# A helical minibinder against TsaE

The starting design is a 69-residue minibinder that lays two helices against TsaE, a tRNA threonylcarbamoyladenosine biosynthesis protein from Lentisphaerota. However plausible they look, all structures and binding effects here are computed rather than measured.

Target: MNIDRKLLSHSESETEAFAETLAKELPRGRVLTLDGDLGAGKTVFSRGFARGLGITEPVSSPTYTIIQEYPLPGGGMLYHLDLYRIACSASALAFGVDEFLDDPDSLALIEWPERIADIIPGDAIQVRIRHISDMEREISVTGNC

Starting design: FRLSEAEAERLGRRQRNLFRAISRTANEIFRLIDERGGSEEQRQLAKDAYDAAADSHLAIMDLIDRLAQ

Folding the sequences together gives this model.
């Protein structure tokens, strides 16, 4: 299935609502890559996305850790992975990243996906957040098939 | 001496499960620091501890791999 959506967001609330709507439409087993500069709104997007999945615990800001797990209502997990400190795919495999990506009952949200480009699924959904101005962000979602 | 393929898989699985537990602890500590207004010094201490654990995990995974060769 191909996805091609854009939003010109004028607030954190709009960004969260967009992410929430997207989360409610996705089946389990999908991998999303999240790309955006520091301060572009990745944490805001992640918060809305988690809310759309029914996660009630706080989603913390981006991270000094590699792996965050959030149980989903009805089973499965949201895996939020930050691969900044991962030098290569071999290191990611040592942390079990492939198992998170291959879990059919779960969703994976990946920051710094270029660190493991060779193991990202070809049908991964790409989310990009681009700074437009102080009040505006462009959020684009594209899916490969 | 050499680990069998089955032994290496079993020990690697155990080690990955242990690091997932460590990550859950670290994530909770970072969340508490954020929620209760922890200092930058406290945040750095937590980061250093997590980084040390991640380095140890990689070393153990490398050991298992080398002993299975």
């Amino acid at each position: 299935m191909n996805i091609d959506r854009k939003l010109l967001s004028h607030s954190e609330s709009e960004t969260e609502a967009f992410a929430e709507t997207l989360a409610k439409e996705l089946p389990r087993g999908r991998v999303l890559t999240l790309d955006g500069d520091l301060g572009a709104g990745k944490t805001v997007f992640s918060r809305g996305f988690a809310r759309g999945l029914g996660i009630t615990e706080p989603v913390s800001s981006p991270t000094y850790t590699i792996i965050q797990e959030y149980p989903l209502p009805g089973g499965g997990m949201l895996y939020h992975l930050d691969l900044y400190r991962i030098a290569c795919s071999a290191s990611a495999l040592a942390f079990g990243v492939d198992e998170f990506l291959d879990d059919p009952d779960s969703l994976a949200l990946i920051e710094w996906p270029e660190r493991i480009a060779d193991i990202i699924p070809g049908d991964a959904i790409q989310v990009r957040i681009r700074h437009i101005s102080d009040m505006e962000r462009e959020i684009s979602v594209t899916g490969n098939c | 001496f050499r680990l069998s393929e089955a032994e290496a898989e079993r020990l690697g699985r155990r080690q990955r499960n242990l690091f997932r537990a460590i990550s859950r602890t670290a994530n909770e500590i970072f969340r508490l620091i954020d929620e209760r207004g922890g200092s930058e010094e406290q945040r750095q201490l937590a980061k250093d501890a997590y980084d040390a654990a991640a380095d140890s995990h990689l070393a153990i995974m490398d050991l298992i791999d080398r002993l299975a060769q």

Helix 1 crosses the target's loop and strand from Y64 to E69, and its arginines form salt bridges with target E69 and E99. Helix 2 runs from the same loop past target R85 to A94 and F95. Each mutant is built on, and compared with, the best design so far.

## The loop and strand from Y64 to E69

The R13W+F30L mutant is predicted to bind far more weakly than the starting design. Binder W13 rests against target E99 but cannot keep arginine's salt bridge. Binder L30 only grazes target Y64 and T65, which the larger phenylalanine ring covers. Either loss could be responsible.

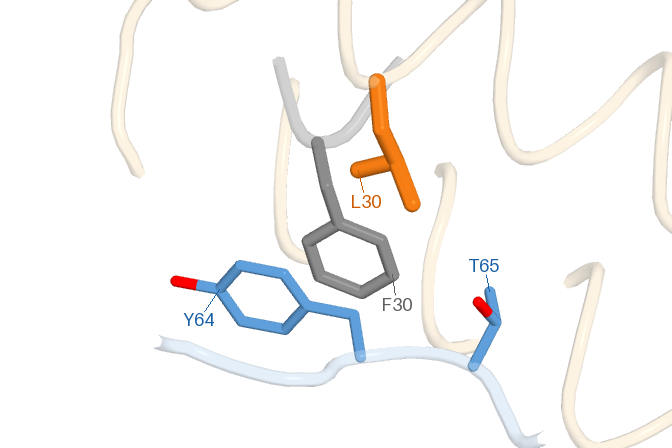
F30L beside target Y64 and T65, with the old side chain gray, the new one orange and target residues blue. Throughout, dashed lines are the polar contacts of just the one model drawn; the description keeps to bonds found in a majority of the models.

Judged against the starting design, the predicted hold of R13Q+S23N+A54M is firmer. Binder Q13 hydrogen-bonds to target E99 in place of the salt bridge. N23 reaches the backbone of target I67, where serine makes little contact, and M54 extends alanine's contact with target F95 to I66. Amides suit exposed backbone and methionine suits a nonpolar surface, but their shares of the gain cannot be separated. This becomes the best design so far.

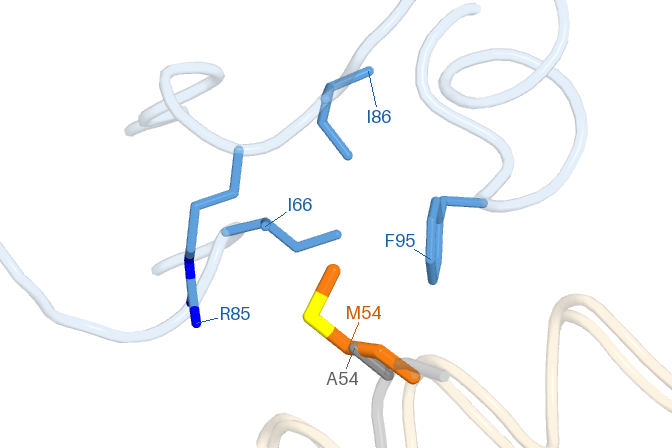
A54M among target I66, R85, I86 and F95.

R14M+N23T+D51A seems to diminish affinity in the model. Binder T23 touches target I67 without asparagine's backbone hydrogen bond. A51 gives up both the salt bridge to target R85 and a hydrogen bond to Y64. Position 14 stays clear of the target, so the lost polar bonds are the likelier cause.

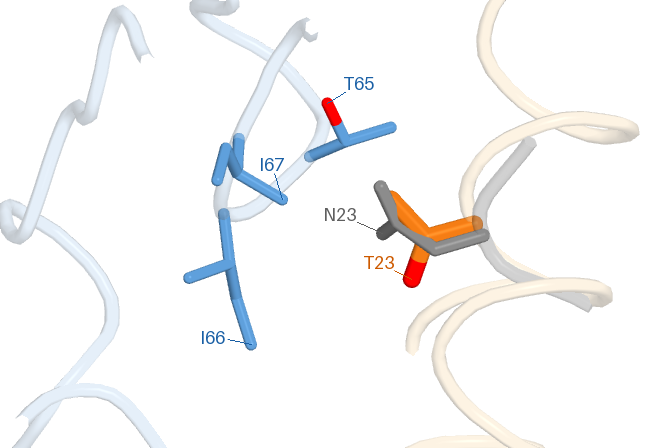
N23T near target T65, I66 and I67.

Compared with the best design so far, Q13K+N23L+Y50T is expected to bind much more weakly. Binder K13 restores a salt bridge to target E99, but L23 and T50 settle against T65 and lose the hydrogen bonds to the backbone of I67 and I66. The recovered charge pair apparently cannot compensate.

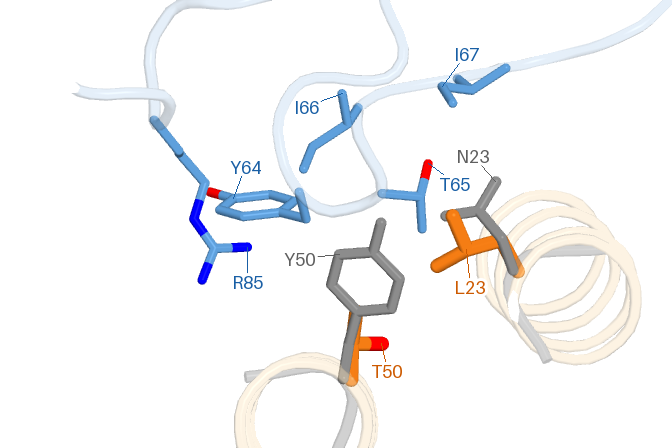
Y50T and N23L with target Y64, T65, I66, I67 and R85.

## The surface around F95 and E99

The modelled hold of R16W+A26Q is far looser. Binder R16 lies across target A94 and F95 and pairs with E99. Tryptophan instead nestles among I67, L93, G96, V97 and F100 and bonds to nearby backbone, while the binder shifts and its F19 and M54 leave target F95. Q26, like alanine, merely brushes target T65. The bulky ring may gain its contacts at the expense of the surrounding fit.

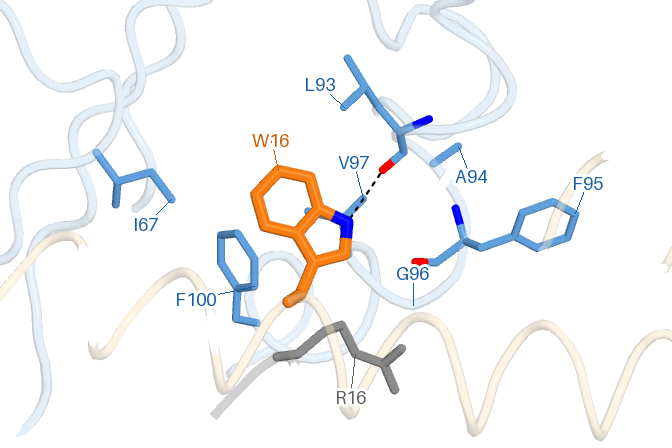
R16W among target I67, L93, A94, F95, G96, V97 and F100.

R20Y+N23Q+F30L appears to cut predicted affinity sharply. The substitutions remove binder R20, which bonds to target E69 and Y79, lengthen the amide that meets the I67 backbone, and take the ring away from Y64. The mutant cannot be placed reliably on the target, so its new contacts are unknown.

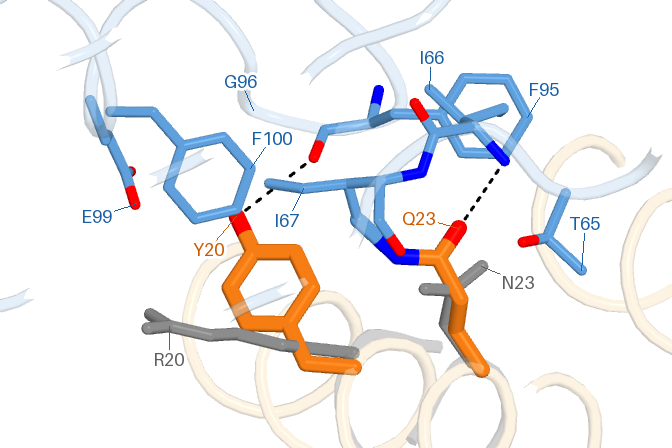
R20Y and N23Q with target T65, I66, I67, F95, G96, E99 and F100.

The R16N+F30R+M61I mutant is also computed to bind far more weakly. Its placement is again too uncertain to interpret. The replaced side chains supply a salt bridge to target E99, aromatic cover for Y64 and T65, and contact with A94, and any of these could matter.

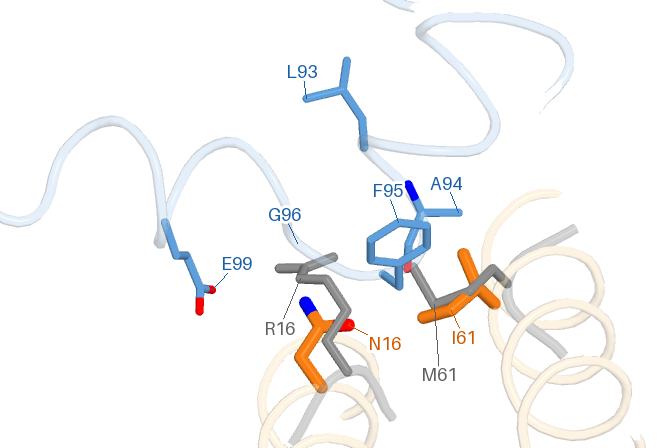
R16N and M61I with target L93, A94, F95, G96 and E99.

## Helix 2 and its neighbors

Against the best design so far, Q13N+F30N+L58A has a looser predicted hold. The shorter binder N13 no longer reaches target E99, and A58 falls short of F95. N30 hydrogen-bonds to target Y64 but gives up T65, while binder D51 loses its own bond to Y64. Reduced reach is a plausible common cause.

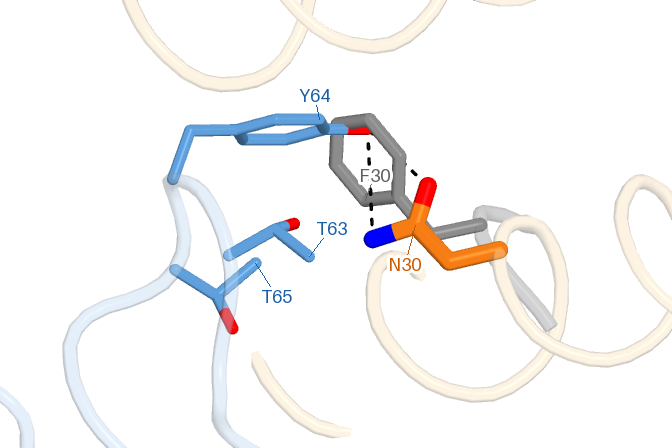
F30N beside target T63, Y64 and T65.

Y50F+S56R+A59R seems to lower computed affinity. Binder F50 lies against target T65 and I66 but lacks the hydroxyl that bonds to the I66 backbone. The binder's R24 salt bridge to target E69 also disappears. Neither new arginine engages the target, which points to the hydroxyl without isolating it.

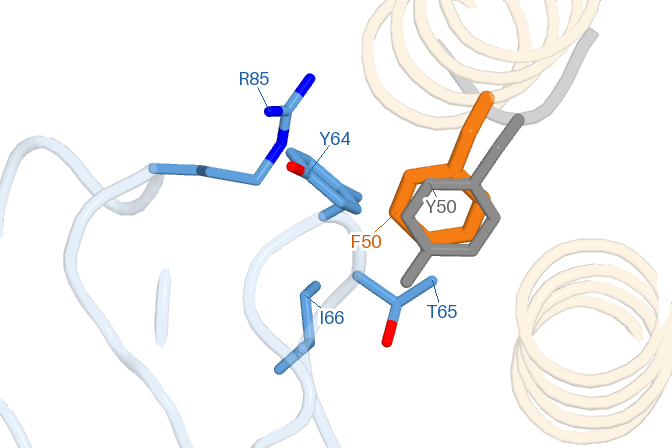
Y50F with target Y64, T65, I66 and R85.

The A26V+H57T mutant is predicted to bind tighter. Binder V26 sits against target T65, which alanine hardly reaches. T57 keeps contact with F95 but surrenders histidine's hydrogen bond to the A94 backbone. Binder F19 now meets target I66 and L58 meets S91, suggesting that closer packing outweighs the lost bond. Both substitutions are carried forward.

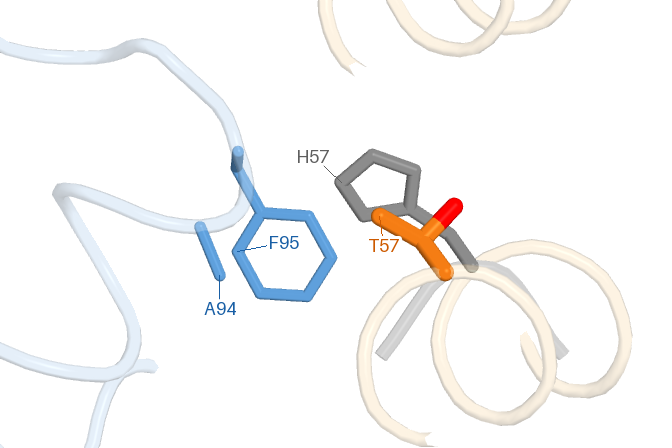
H57T beside target A94 and F95.

Judged against that design, Q15S+A46V+M61Q has a firmer modelled hold. Binder positions 15 and 46 make no lasting contact with the target before or after, and Q61 touches target A94 as methionine does. The contacts do not explain the gain. This mutant becomes the best design so far.

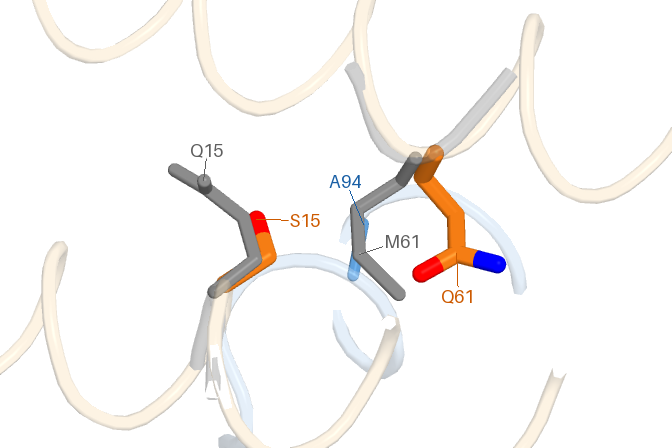
M61Q and Q15S, shown with target A94.

## The acidic side chains and adjoining loops

R16K+N23Y+K47I is predicted to diminish affinity greatly. Binder K16 pairs with target D98 instead of E99 and leaves A94. Y23 spreads over I67, E69 and F100 and hydrogen-bonds to E69, but drops the bond to the I67 backbone. I47 touches Y64 as lysine does. Binder R20 loses target F100 and F30 loses Y64, so the new contacts may displace more useful ones.

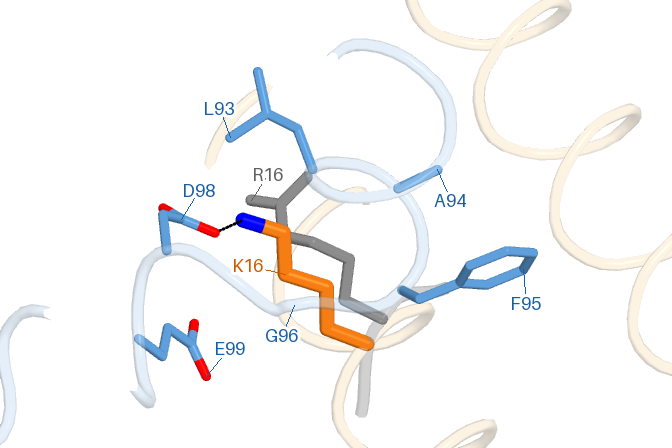
R16K with target L93, A94, F95, G96, D98 and E99.

Relative to the best design so far, N17D+V26A+T57H is expected to bind far more weakly. Binder A26 withdraws from target T65, while H57 regains the A94 backbone bond. These reversals support the value of V26 and T57 as a pair, although D17, which like asparagine makes no lasting target contact, adds a negative charge that may also cost something.

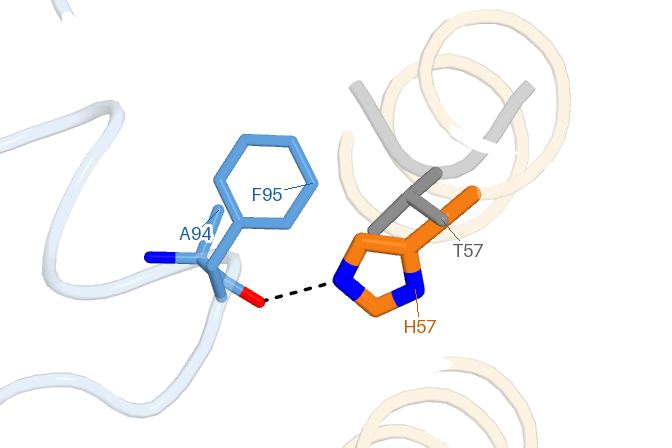
T57H beside target A94 and F95.

The computed hold of V26A+Y50L+L58Q is much looser. Binder A26 again scarcely reaches target T65, and L50 keeps T65 but loses Y64 and the I66 backbone bond. Q58 trades nonpolar contact with target F95 for a hydrogen bond to S91. Thinner cover of both the loop and F95 probably explains the drop.

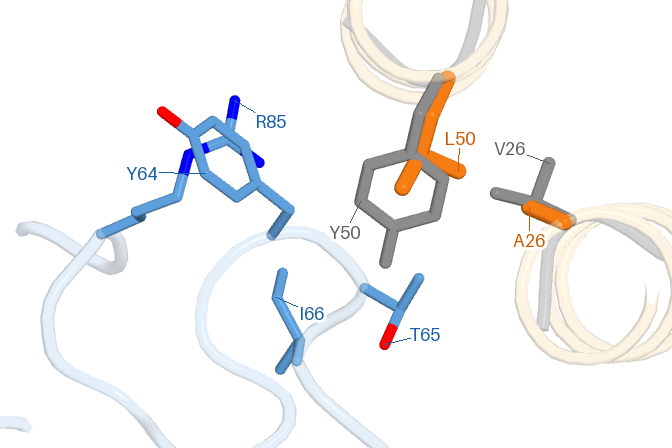
Y50L and V26A with target Y64, T65, I66 and R85.

Q13E+R16S seems to reduce affinity in the model. Binder E13 puts a negative charge beside target E99, and S16 is too short to keep arginine's salt bridge or packing. Binder R20 picks up a salt bridge to E99, which may soften the loss.

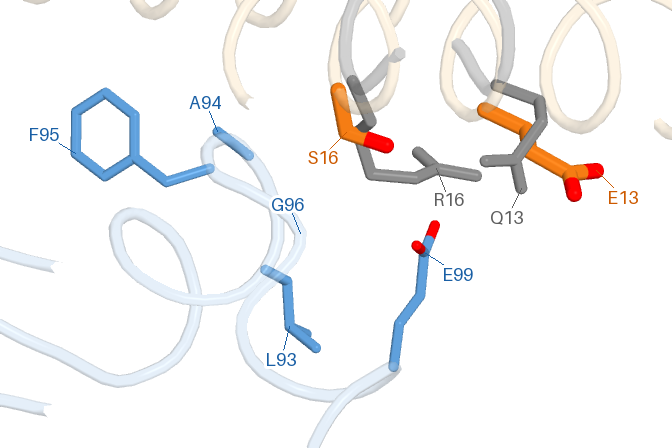
R16S and Q13E with target L93, A94, F95, G96 and E99.

The F19Y+R20K+L58T mutant is predicted to bind far more weakly. Binder Y19 keeps target F95 but moves from I66 to A94, K20 pairs with E99 instead of E69, and T58 leaves the interface. Binder N23 also loses its backbone bond and T57 its contact with F95, suggesting that the disturbance spreads across both helices.

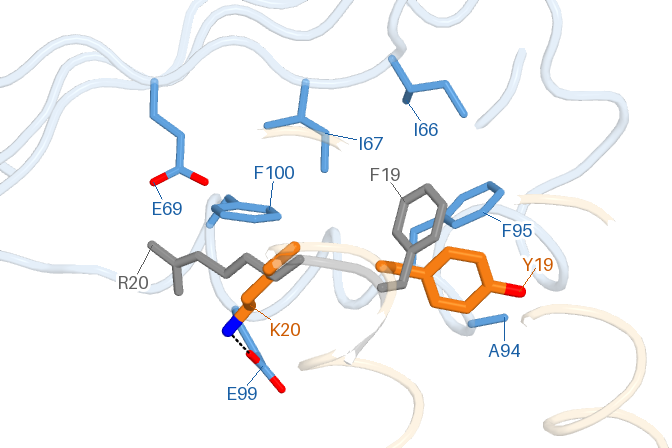
F19Y and R20K with target I66, I67, E69, A94, F95, E99 and F100.

## What the target asks of a binder

The best design overall carries R13Q+Q15S+S23N+A26V+A46V+A54M+H57T+M61Q. It is predicted to bind far more tightly than the starting design, and its modelled interface is confident.

Final design: FRLSEAEAERLGQRSRNLFRAINRTVNEIFRLIDERGGSEEQRQLVKDAYDAAMDSTLAIQDLIDRLAQ

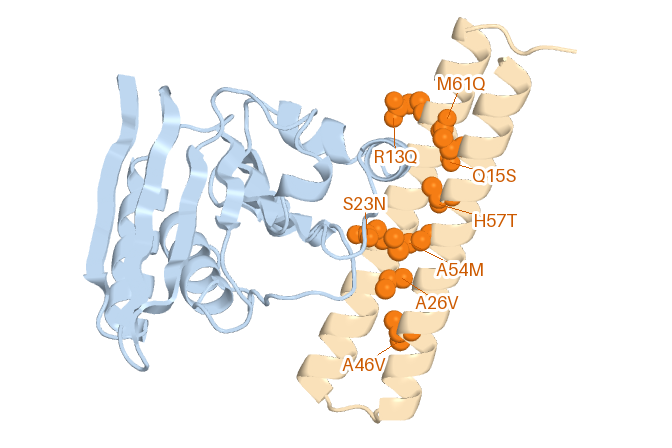
The final complex, with the target pale blue, the binder pale orange and the side chains that differ from the start as orange spheres.

Because the substitutions come in groups, preferences at single positions remain inferences. Along the target's loop and strand, the predictions favor backbone hydrogen bonds from binder N23 and N27 to I67, and from the Y50 hydroxyl to I66. Binder V26 and the aromatic F30 cover target T65, with F30 also on Y64, and D51 links target Y64 and R85.

Around target F95, the predictions favor nonpolar contact from binder F19, M54 and L58, with a compact threonine at 57. The acidic residues are best met by arginine, binder R16 at target E99 and R20 and R24 at E69, while a neutral glutamine serves at position 13.

The predictions disfavor a negative charge beside target E99, smaller or more polar side chains at binder positions 30, 50 and 58, and lysine in place of R16 or R20. They also disfavor bulky aromatics at 16 or 23, whose extra contacts come with the loss of established ones.